Minibinder design against a Streptomyces amidase

The site on this Streptomyces amidase posed a problem of mixed chemistry: exposed aromatic and aliphatic side chains lay beside acidic loops, so a binder had to cover greasy surface without stranding charged groups away from water. The starting design was an 89-residue minibinder that faced the site with its first and third helices. All structures and binding outcomes here were computed predictions, not measurements.

Target sequence: MGLLQCNPQSPPPAPGPHRFVLVHEEFEGRSFDDERYEGLRANPPDGCRPIDGVCFALGCERPGPTMLDAIAETLAEIRREHGLVMNSLGIEPKEWMDDGKDGFGAQIVAHLLLMARYRAASLGYGRAELVRLLDATGV

Starting binder sequence: NEEVVKRIYNFSQNSKKRLYEIARNGGSPESVREVLEDIVEEAVELLKELIEEHGDVDVIEVTKLLAYSLSSILPLALKVIDYIERKER

Modelled complex:
């Protein structure tokens, strides 16, 4: 798409916001109203809103240089501020038509990594094994 | 095409919801297999319907979107099976 440029006197637009849905995929216990989510319902990260789904979820619009950075920073903030690990990803409908670096494909990458993390933990693999595998591919 | 994206999105969300419900309601590995078979059949039918209804739709793009949806759904099925097996042991 052609650049309808910013005013020449202003800085370039910052990256983002990136849109994604974080999900707390847990099968035991109650859903949205569970007390473990009370803090997150009351004080979600900026740009995030709770979603009452089958599993507790957050609809997010977050800044960052890339989709993966935005997701990672949001996960880290939630873990730090609320002690909760959002362990899965939903897919935002608007991003489904965006096949660029920070669109639908990036959400799939993030989701597959979270699922790989789950499987690795189940098998007793840690961070070191996963990093070694990725390093071996030259990425 | 906005309608194509919406149809595939709804398929994805409904498929995940069915798998979540098996886990939450104490289902069996047989229930997961049955739902997974239904999901695959529904994906094939959805592809046919979208191509037929939207004759100018890029078949490659629709197939790519549906394949990405399945890459989101299939790992969940494995997670649900793991969960059921842990509960039975």
């Amino acid at each position: 798409m052609g650049l309808l440029q910013c005013n020449p006197q202003s800085p370039p637009p910052a990256p983002g916001p990136h849109r994604f849905v974080l999900v707390h995929e847990e099968f035991e216990g109650r859903s949205f109203d569970d007390e473990r989510y009370e803090g997150l319902r009351a004080n979600p990260p900026d740009g995030c809103r709770p979603i009452d789904g089958v599993c507790f979820a957050l609809g997010c619009e977050r800044p960052g240089p890339t989709m993966l950075d935005a997701i990672a920073e949001t996960l880290a903030e939630i873990r730090r501020e609320h002690g909760l690990v959002m362990n899965s990803l939903g897919i935002e409908p608007k991003e489904w038509m965006d096949d660029g670096k920070d669109g639908f494909g990036a959400q799939i990458v993030a989701h597959l990594l979270l699922m790989a993390r789950y499987r690795a933990a189940s098998l007793g693999y840690g961070r070191a094994e996963l990093v070694r595998l990725l390093d071996a591919t030259g990425v | 095409n906005e309608e194509v994206v919406k149809r595939i999105y709804n398929f994805s969300q409904n498929s995940k919801k069915r798998l979540y419900e098996i886990a939450r309601n104490g289902g069996s590995p047989e229930s997961v297999r049955e739902v997974l078979e239904d999901i695959v059949e529904e994906a094939v039918e959805l592809l046919k319907e979208l191509i037929e209804e939207h004759g100018d739709v890029d078949v490659i793009e629709v197939t790519k979107l549906l394949a990405y949806s399945l890459s989101s759904i299939l790992p969940l099925a494995l997670k649900v099976i793991d969960y059921i097996e842990r509960k039975e042991r």

Each mutant was made from the running best, initially the starting design, and compared with it. All mutations were in the binder.

1. Tyr68→Leu/Asp82→Pro changed two residues in helix 3. Tyr68 had rested against the target's Phe104 and Ile108, and Asp82 had formed a salt bridge with its Arg119. The mutant was a poorer predicted binder and was dropped. It could not be placed reliably on the target. Proline removed the charge and probably disturbed the helix, although this pair alone could not show which mutation was responsible.

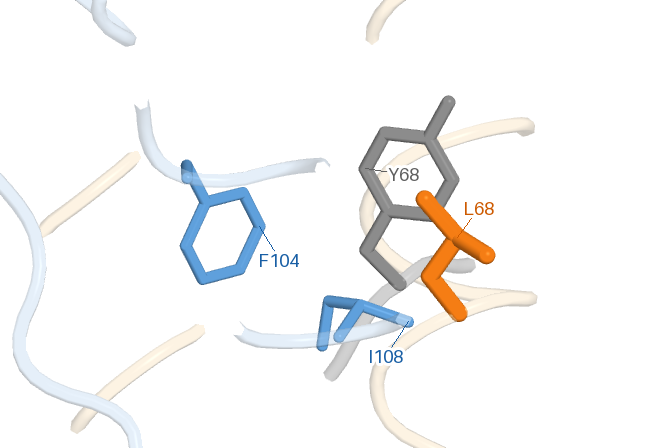
Tyr68→Leu beside target Phe104 and Ile108, with the old side chain in gray, the new one in orange and target residues in blue. Throughout, dashed lines are the polar contacts of just the one model drawn; the text goes by what most predictions agree on, which may be fewer bonds.

2. Tyr20→Glu/Arg24→Gln altered helix 1. Tyr20 had hydrogen-bonded to target Glu25 and lain against Phe27, Val54 and Cys55, while Arg24 had hydrogen-bonded to the target backbone at Glu26, Phe27 and Val54. Predicted binding was weaker, and the starting design stayed. No dependable binding arrangement emerged. Adding a negative charge and removing a positive one beside an acidic loop plausibly caused repulsion.

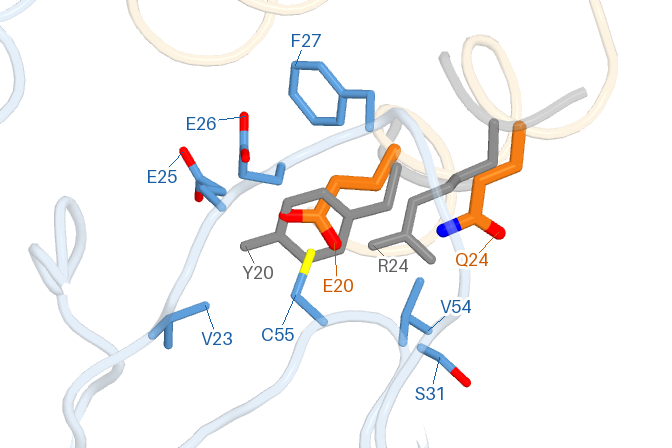
Tyr20→Glu/Arg24→Gln with target Glu25, Glu26, Phe27, Val54 and Cys55.

3. Asn1→Ala trimmed the binder's first residue, which had only grazed target Met97. The prediction was essentially unchanged, and the mutation was not kept. Alanine grazed Met97 too, suggesting that this position contributed little. Elsewhere, binder Glu61 moved away from the like charge of target Asp99, and binder Lys87 lost its salt bridge to target Glu28, changes that may have offset each other.

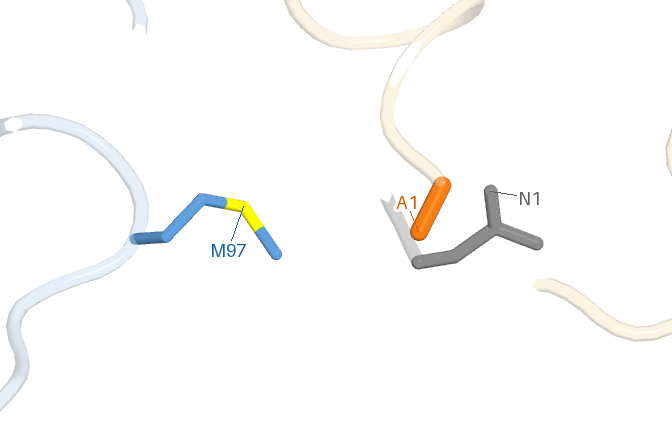
Asn1→Ala near target Met97.

4. Lys17→Arg/Tyr20→Val replaced a helix 1 lysine that had touched target Val54 and the tyrosine that had contacted target Glu25, Phe27, Val54 and Cys55. This mutant came out ahead in the prediction and became the running best. Arg17 still touched Val54, and Val20 kept Phe27, Val54 and Cys55 while giving up Glu25. Binder Leu76 now reached that glutamate, and binder Glu61 no longer sat close to target Asp99. A compact valine may have let the helices settle more snugly around the hydrophobic patch, but the two mutations were not separated here.

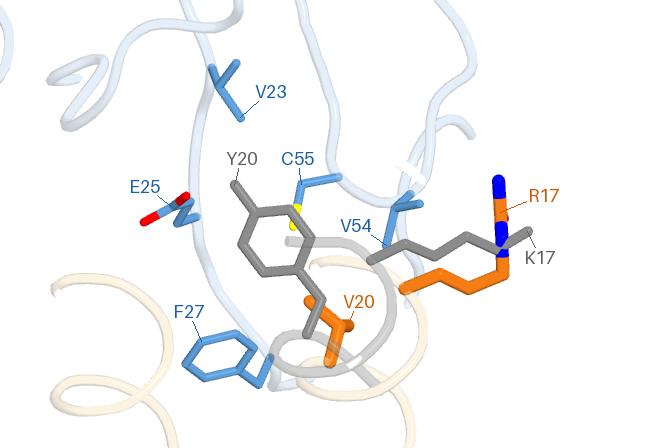
Lys17→Arg/Tyr20→Val with target Glu25, Phe27, Val54 and Cys55.

5. Leu78→Phe enlarged a helix 3 residue that had leaned on target Met115. Predicted binding stayed about level, so leucine was retained. The ring reached target Tyr118 and Arg119 as well as Met115. Why the extra contact brought no gain was not evident.

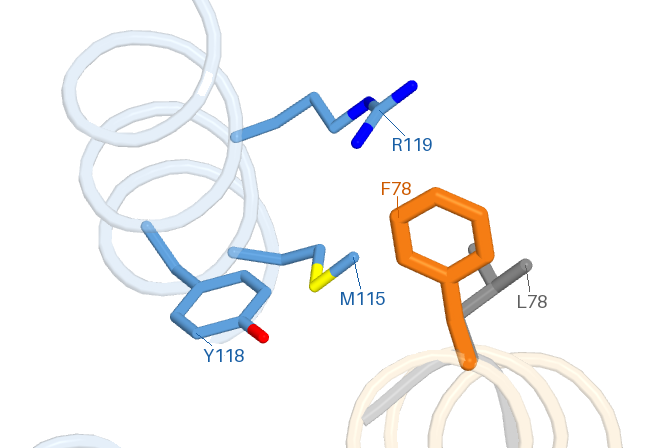
Leu78→Phe beside target Met115, Tyr118 and Arg119.

6. Glu2→Arg/Leu76→Arg put an arginine in each contacting helix. Glu2 had no consistent partner, whereas Leu76 had lain against target Glu25 and Phe27. The pair was expected to hurt binding and was discarded. Arg2 touched target Met97, and Arg76 formed a salt bridge with Glu25 but left Phe27; binder Leu65 also lost target Phe104. The new ion pair probably did not repay the loss of nonpolar packing and the cost of partly burying a charge.

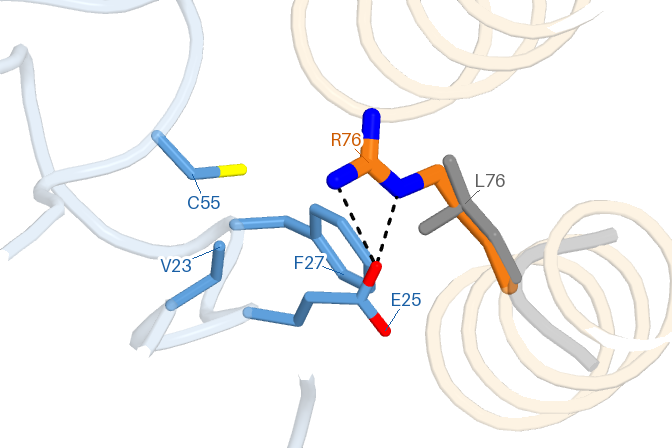
Leu76→Arg with target Glu25, Phe27 and Cys55.

7. Leu76→Tyr changed only the leucine that had contacted target Glu25 and Phe27. The result was a far poorer predicted binder, and leucine stayed. With no trustworthy model of the complex, the new contacts were unknown. A rigid ring with a polar tip may have been a bad match for a space that suited an aliphatic side chain.

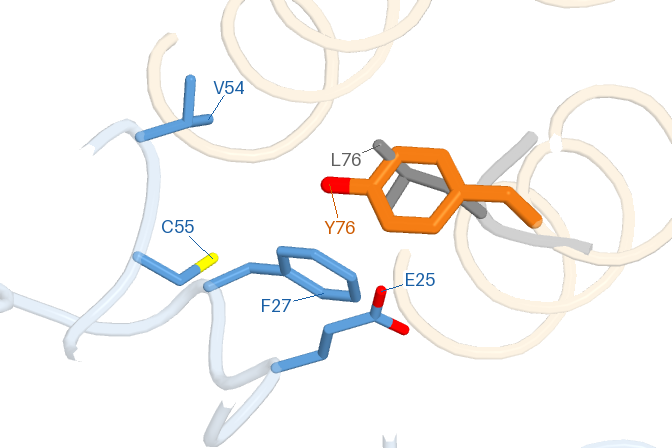
Leu76→Tyr with target Glu25, Phe27, Val54 and Cys55.

8. Val20→Leu added one carbon to the helix 1 residue nestled against target Phe27, Val54 and Cys55. It fell far behind in the prediction and was rejected. The binder no longer had a well-defined position on the target. Size alone could not explain this, since the larger tyrosine had been accommodated in the starting design. Shape may have mattered, as valine branches next to the backbone and leucine farther out.

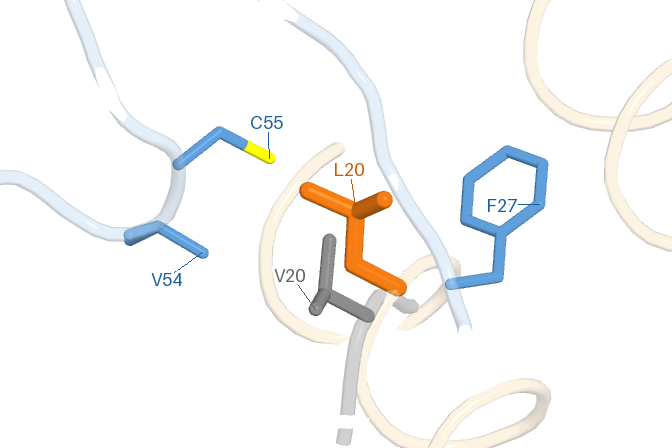
Val20→Leu beside target Phe27, Val54 and Cys55.

9. Arg24→Pro replaced the helix 1 arginine that, in the running best, had hydrogen-bonded to the backbone of target Glu26 and Val54. Predicted binding weakened, so arginine remained. Proline touched target Phe27 but made neither hydrogen bond. Binder Ala23 also lost Phe27, and binder Asp82 lost a hydrogen bond to target Tyr118. Arginine's long, hydrogen-donating side chain probably tied the helix to two target loops, and proline may also have distorted the helix itself.

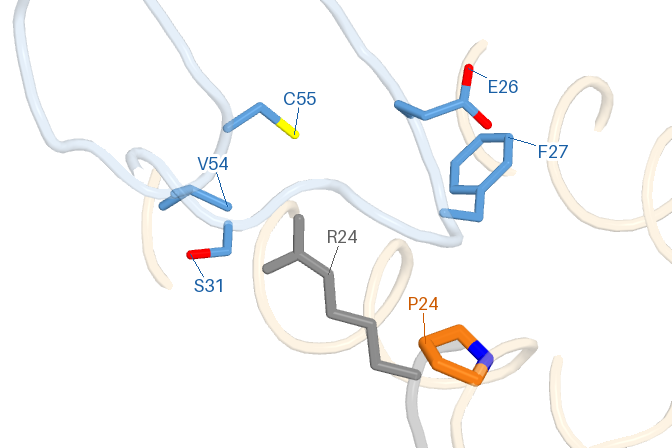
Arg24→Pro with target Glu26, Phe27 and Val54.

10. Pro75→Met exchanged a proline within helix 3 that had touched target Met115. The mutant was a better predicted binder and took over as the running best. Met75 reached both Met115 and Tyr118 on the target, while binder Tyr68 gained packing and a hydrogen bond with target His111. The longer nonpolar side chain likely filled space along the target helix, and restoring a backbone NH may have made helix 3 more regular.

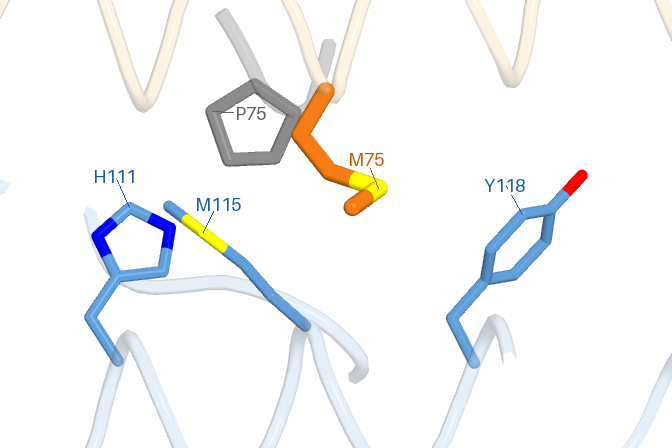
Pro75→Met beside target His111, Met115 and Tyr118.

11. Arg24→Asp/Leu76→Lys changed the arginine bonded to the backbone of target Glu26 and Val54, along with the leucine against target Glu25 and Phe27. Predicted binding was much weaker, and neither mutation was carried forward. No credible complex was obtained. Aspartate cannot donate hydrogen bonds to backbone carbonyls, and lysine would put a charge where leucine had covered a ring. Either or both could have caused the loss.

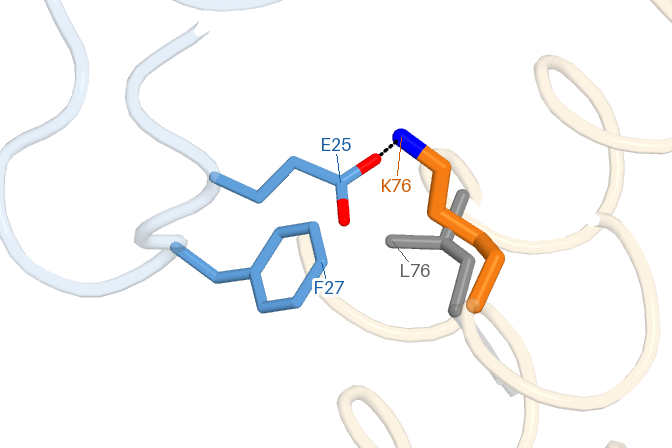
Leu76→Lys with target Glu25 and Phe27.

12. Tyr83→Arg/Arg86→Lys altered the far end of helix 3. Tyr83 had rested on target Phe27 and Glu28 and hydrogen-bonded to the latter, while Arg86 had only brushed target Glu26. This pair came out behind in the prediction and was set aside. Arg83 kept both neighbours and formed a salt bridge with Glu28, but binder Lys87 lost its own bridge to that residue, and Lys86 had no lasting contact. The mutant may simply have traded one ion pair for another while giving up an aromatic partner for Phe27.

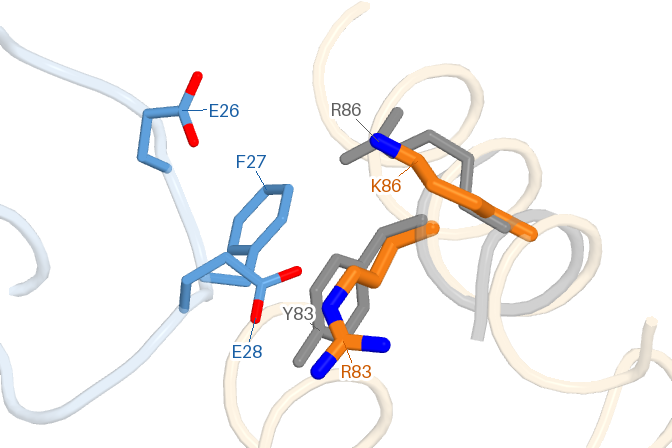
Tyr83→Arg/Arg86→Lys with target Glu26, Phe27 and Glu28.

13. Arg17→Lys restored the original helix 1 residue where arginine had touched target Val54. It made no appreciable difference to predicted binding, and Arg17 was kept. Lysine made the same contact. The two seemed interchangeable, which pointed to Tyr20→Val as the likely source of the gain in mutant 4.

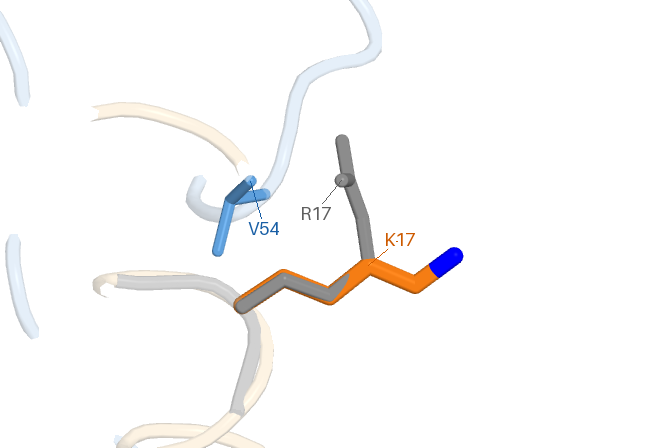
Arg17→Lys beside target Val54.

14. Leu65→Met/Ser71→Leu modified helix 3, where Leu65 had sat against target Trp96 and Phe104 and Ser71 had scarcely reached target Met115. Predicted binding was stronger, and both mutations entered the running best. Met65 contacted Trp96 but not Phe104 in this model, Leu71 settled against Met115, and binder Tyr9 lost Trp96. Covering more of Met115 with a nonpolar group was one plausible reason and methionine's flexibility another, but neither mutation was tested alone.

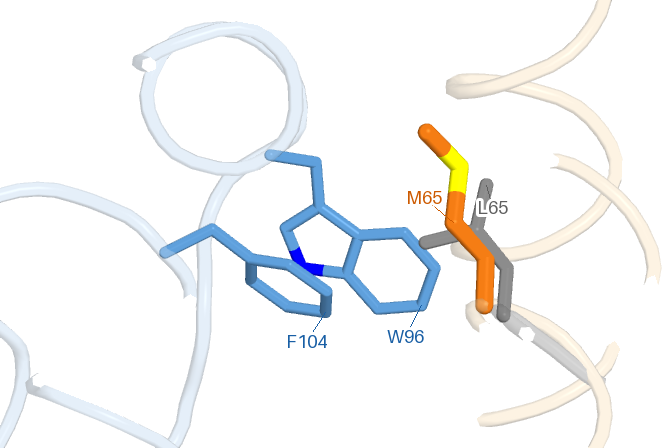
Leu65→Met with target Trp96 and Phe104.

15. Val5→Glu/Tyr68→Leu involved both helices. Val5 had touched target Pro93, Trp96 and Met97, and Tyr68 had contacted target Ile91, Phe104, Ile108 and His111, hydrogen-bonding to the histidine. The mutant finished roughly even in the prediction and was not adopted. Glu5 only skimmed target Pro93 and Lys94, while Leu68 kept Phe104 and Ile108. Binder Arg24, Met75 and Leu78 picked up target Phe27, His111 and Met115, respectively, whereas binder Leu71 lost Met115 and Met75 lost target Tyr118. This repacking may have compensated for the missing contacts. The tolerance of Leu68 also made Asp82→Pro the likelier culprit in mutant 1.

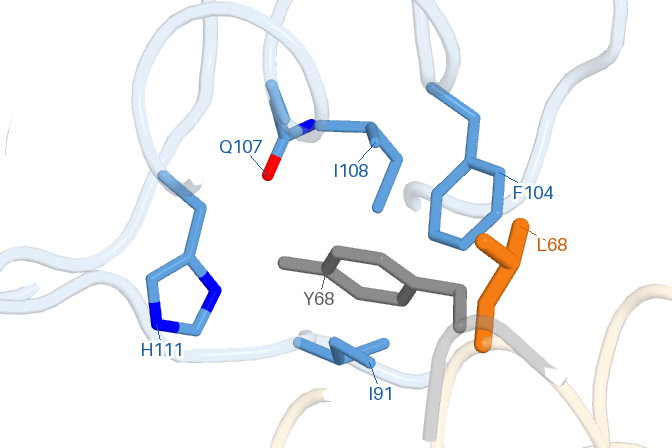
Tyr68→Leu with target Ile91, Phe104, Ile108 and His111.

16. Gln13→Met/Met75→Phe changed a helix 1 glutamine in marginal contact with target Val54 and the helix 3 methionine that had lain on target Met115 and Tyr118. Together they were expected to help binding, and both were kept. Met13 remained marginal, while Phe75 lay against target His111, Leu112 and Met115. Binder Leu78 replaced Leu71 against Met115, and binder Glu61 again approached target Asp99. The contacts suggested that the ring fitted well along the target helix, though a contribution from Met13 could not be excluded.

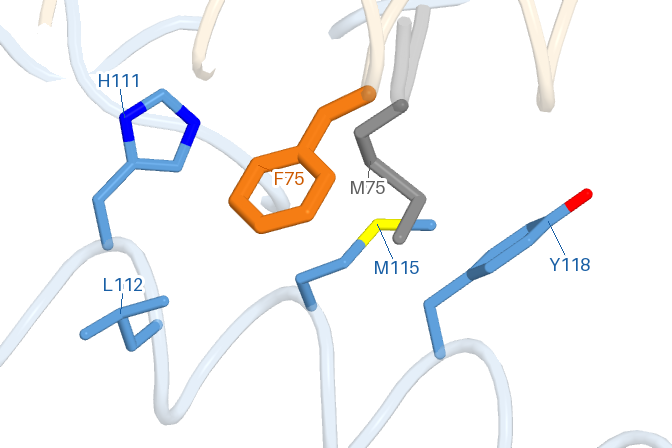
Met75→Phe beside target His111, Leu112, Met115 and Tyr118.

Mutant 16 was the best design overall and a far better predicted binder than the start. It carried Gln13→Met/Lys17→Arg/Tyr20→Val/Leu65→Met/Ser71→Leu/Pro75→Phe.

Final binder sequence: NEEVVKRIYNFSMNSKRRLVEIARNGGSPESVREVLEDIVEEAVELLKELIEEHGDVDVIEVTKMLAYSLLSILFLALKVIDYIERKER

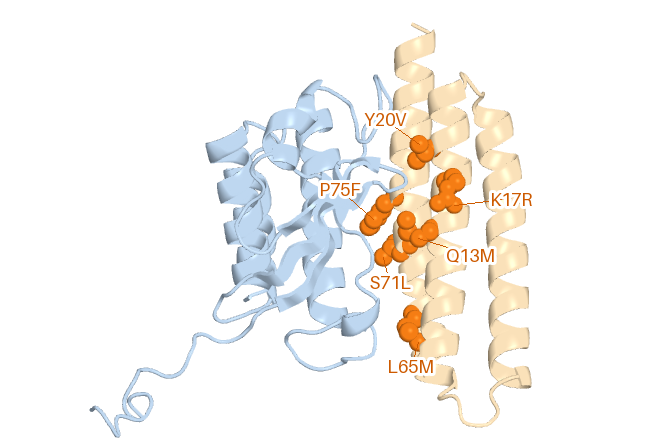
The final complex, with the target in pale blue, the binder in pale orange and side chains that differ from the start as orange spheres.

Around target Phe27 and Val54, the predictions favored closely fitted aliphatic residues, valine at binder position 20 and leucine at 76, with arginine at 24 to hydrogen-bond to the target backbone. Along the target helix bearing His111 and Met115, they favored a large nonpolar residue at binder position 75, either methionine or, in company with Met13, phenylalanine. Binder Met65 and Leu71 were favored as a pair. The target's Trp96 and Phe104 region was covered by binder Val5, Ile8, Met65 and Tyr68 and appeared more forgiving, while binder position 17 took lysine or arginine equally.

The favored design also kept Tyr83 against target Phe27, with salt bridges from binder Lys79, Asp82 and Lys87 to target Glu25, Arg119 and Glu28, respectively, although none of these was tested alone. The predictions argued against leucine at binder position 20, tyrosine at 76 and proline at 24. Less directly, paired mutations argued against proline at 82, acidic residues at 20 or 24, and a positive charge at 76 or 83. A new salt bridge was not favored when it came at the expense of a hydrophobic or aromatic partner for target Phe27.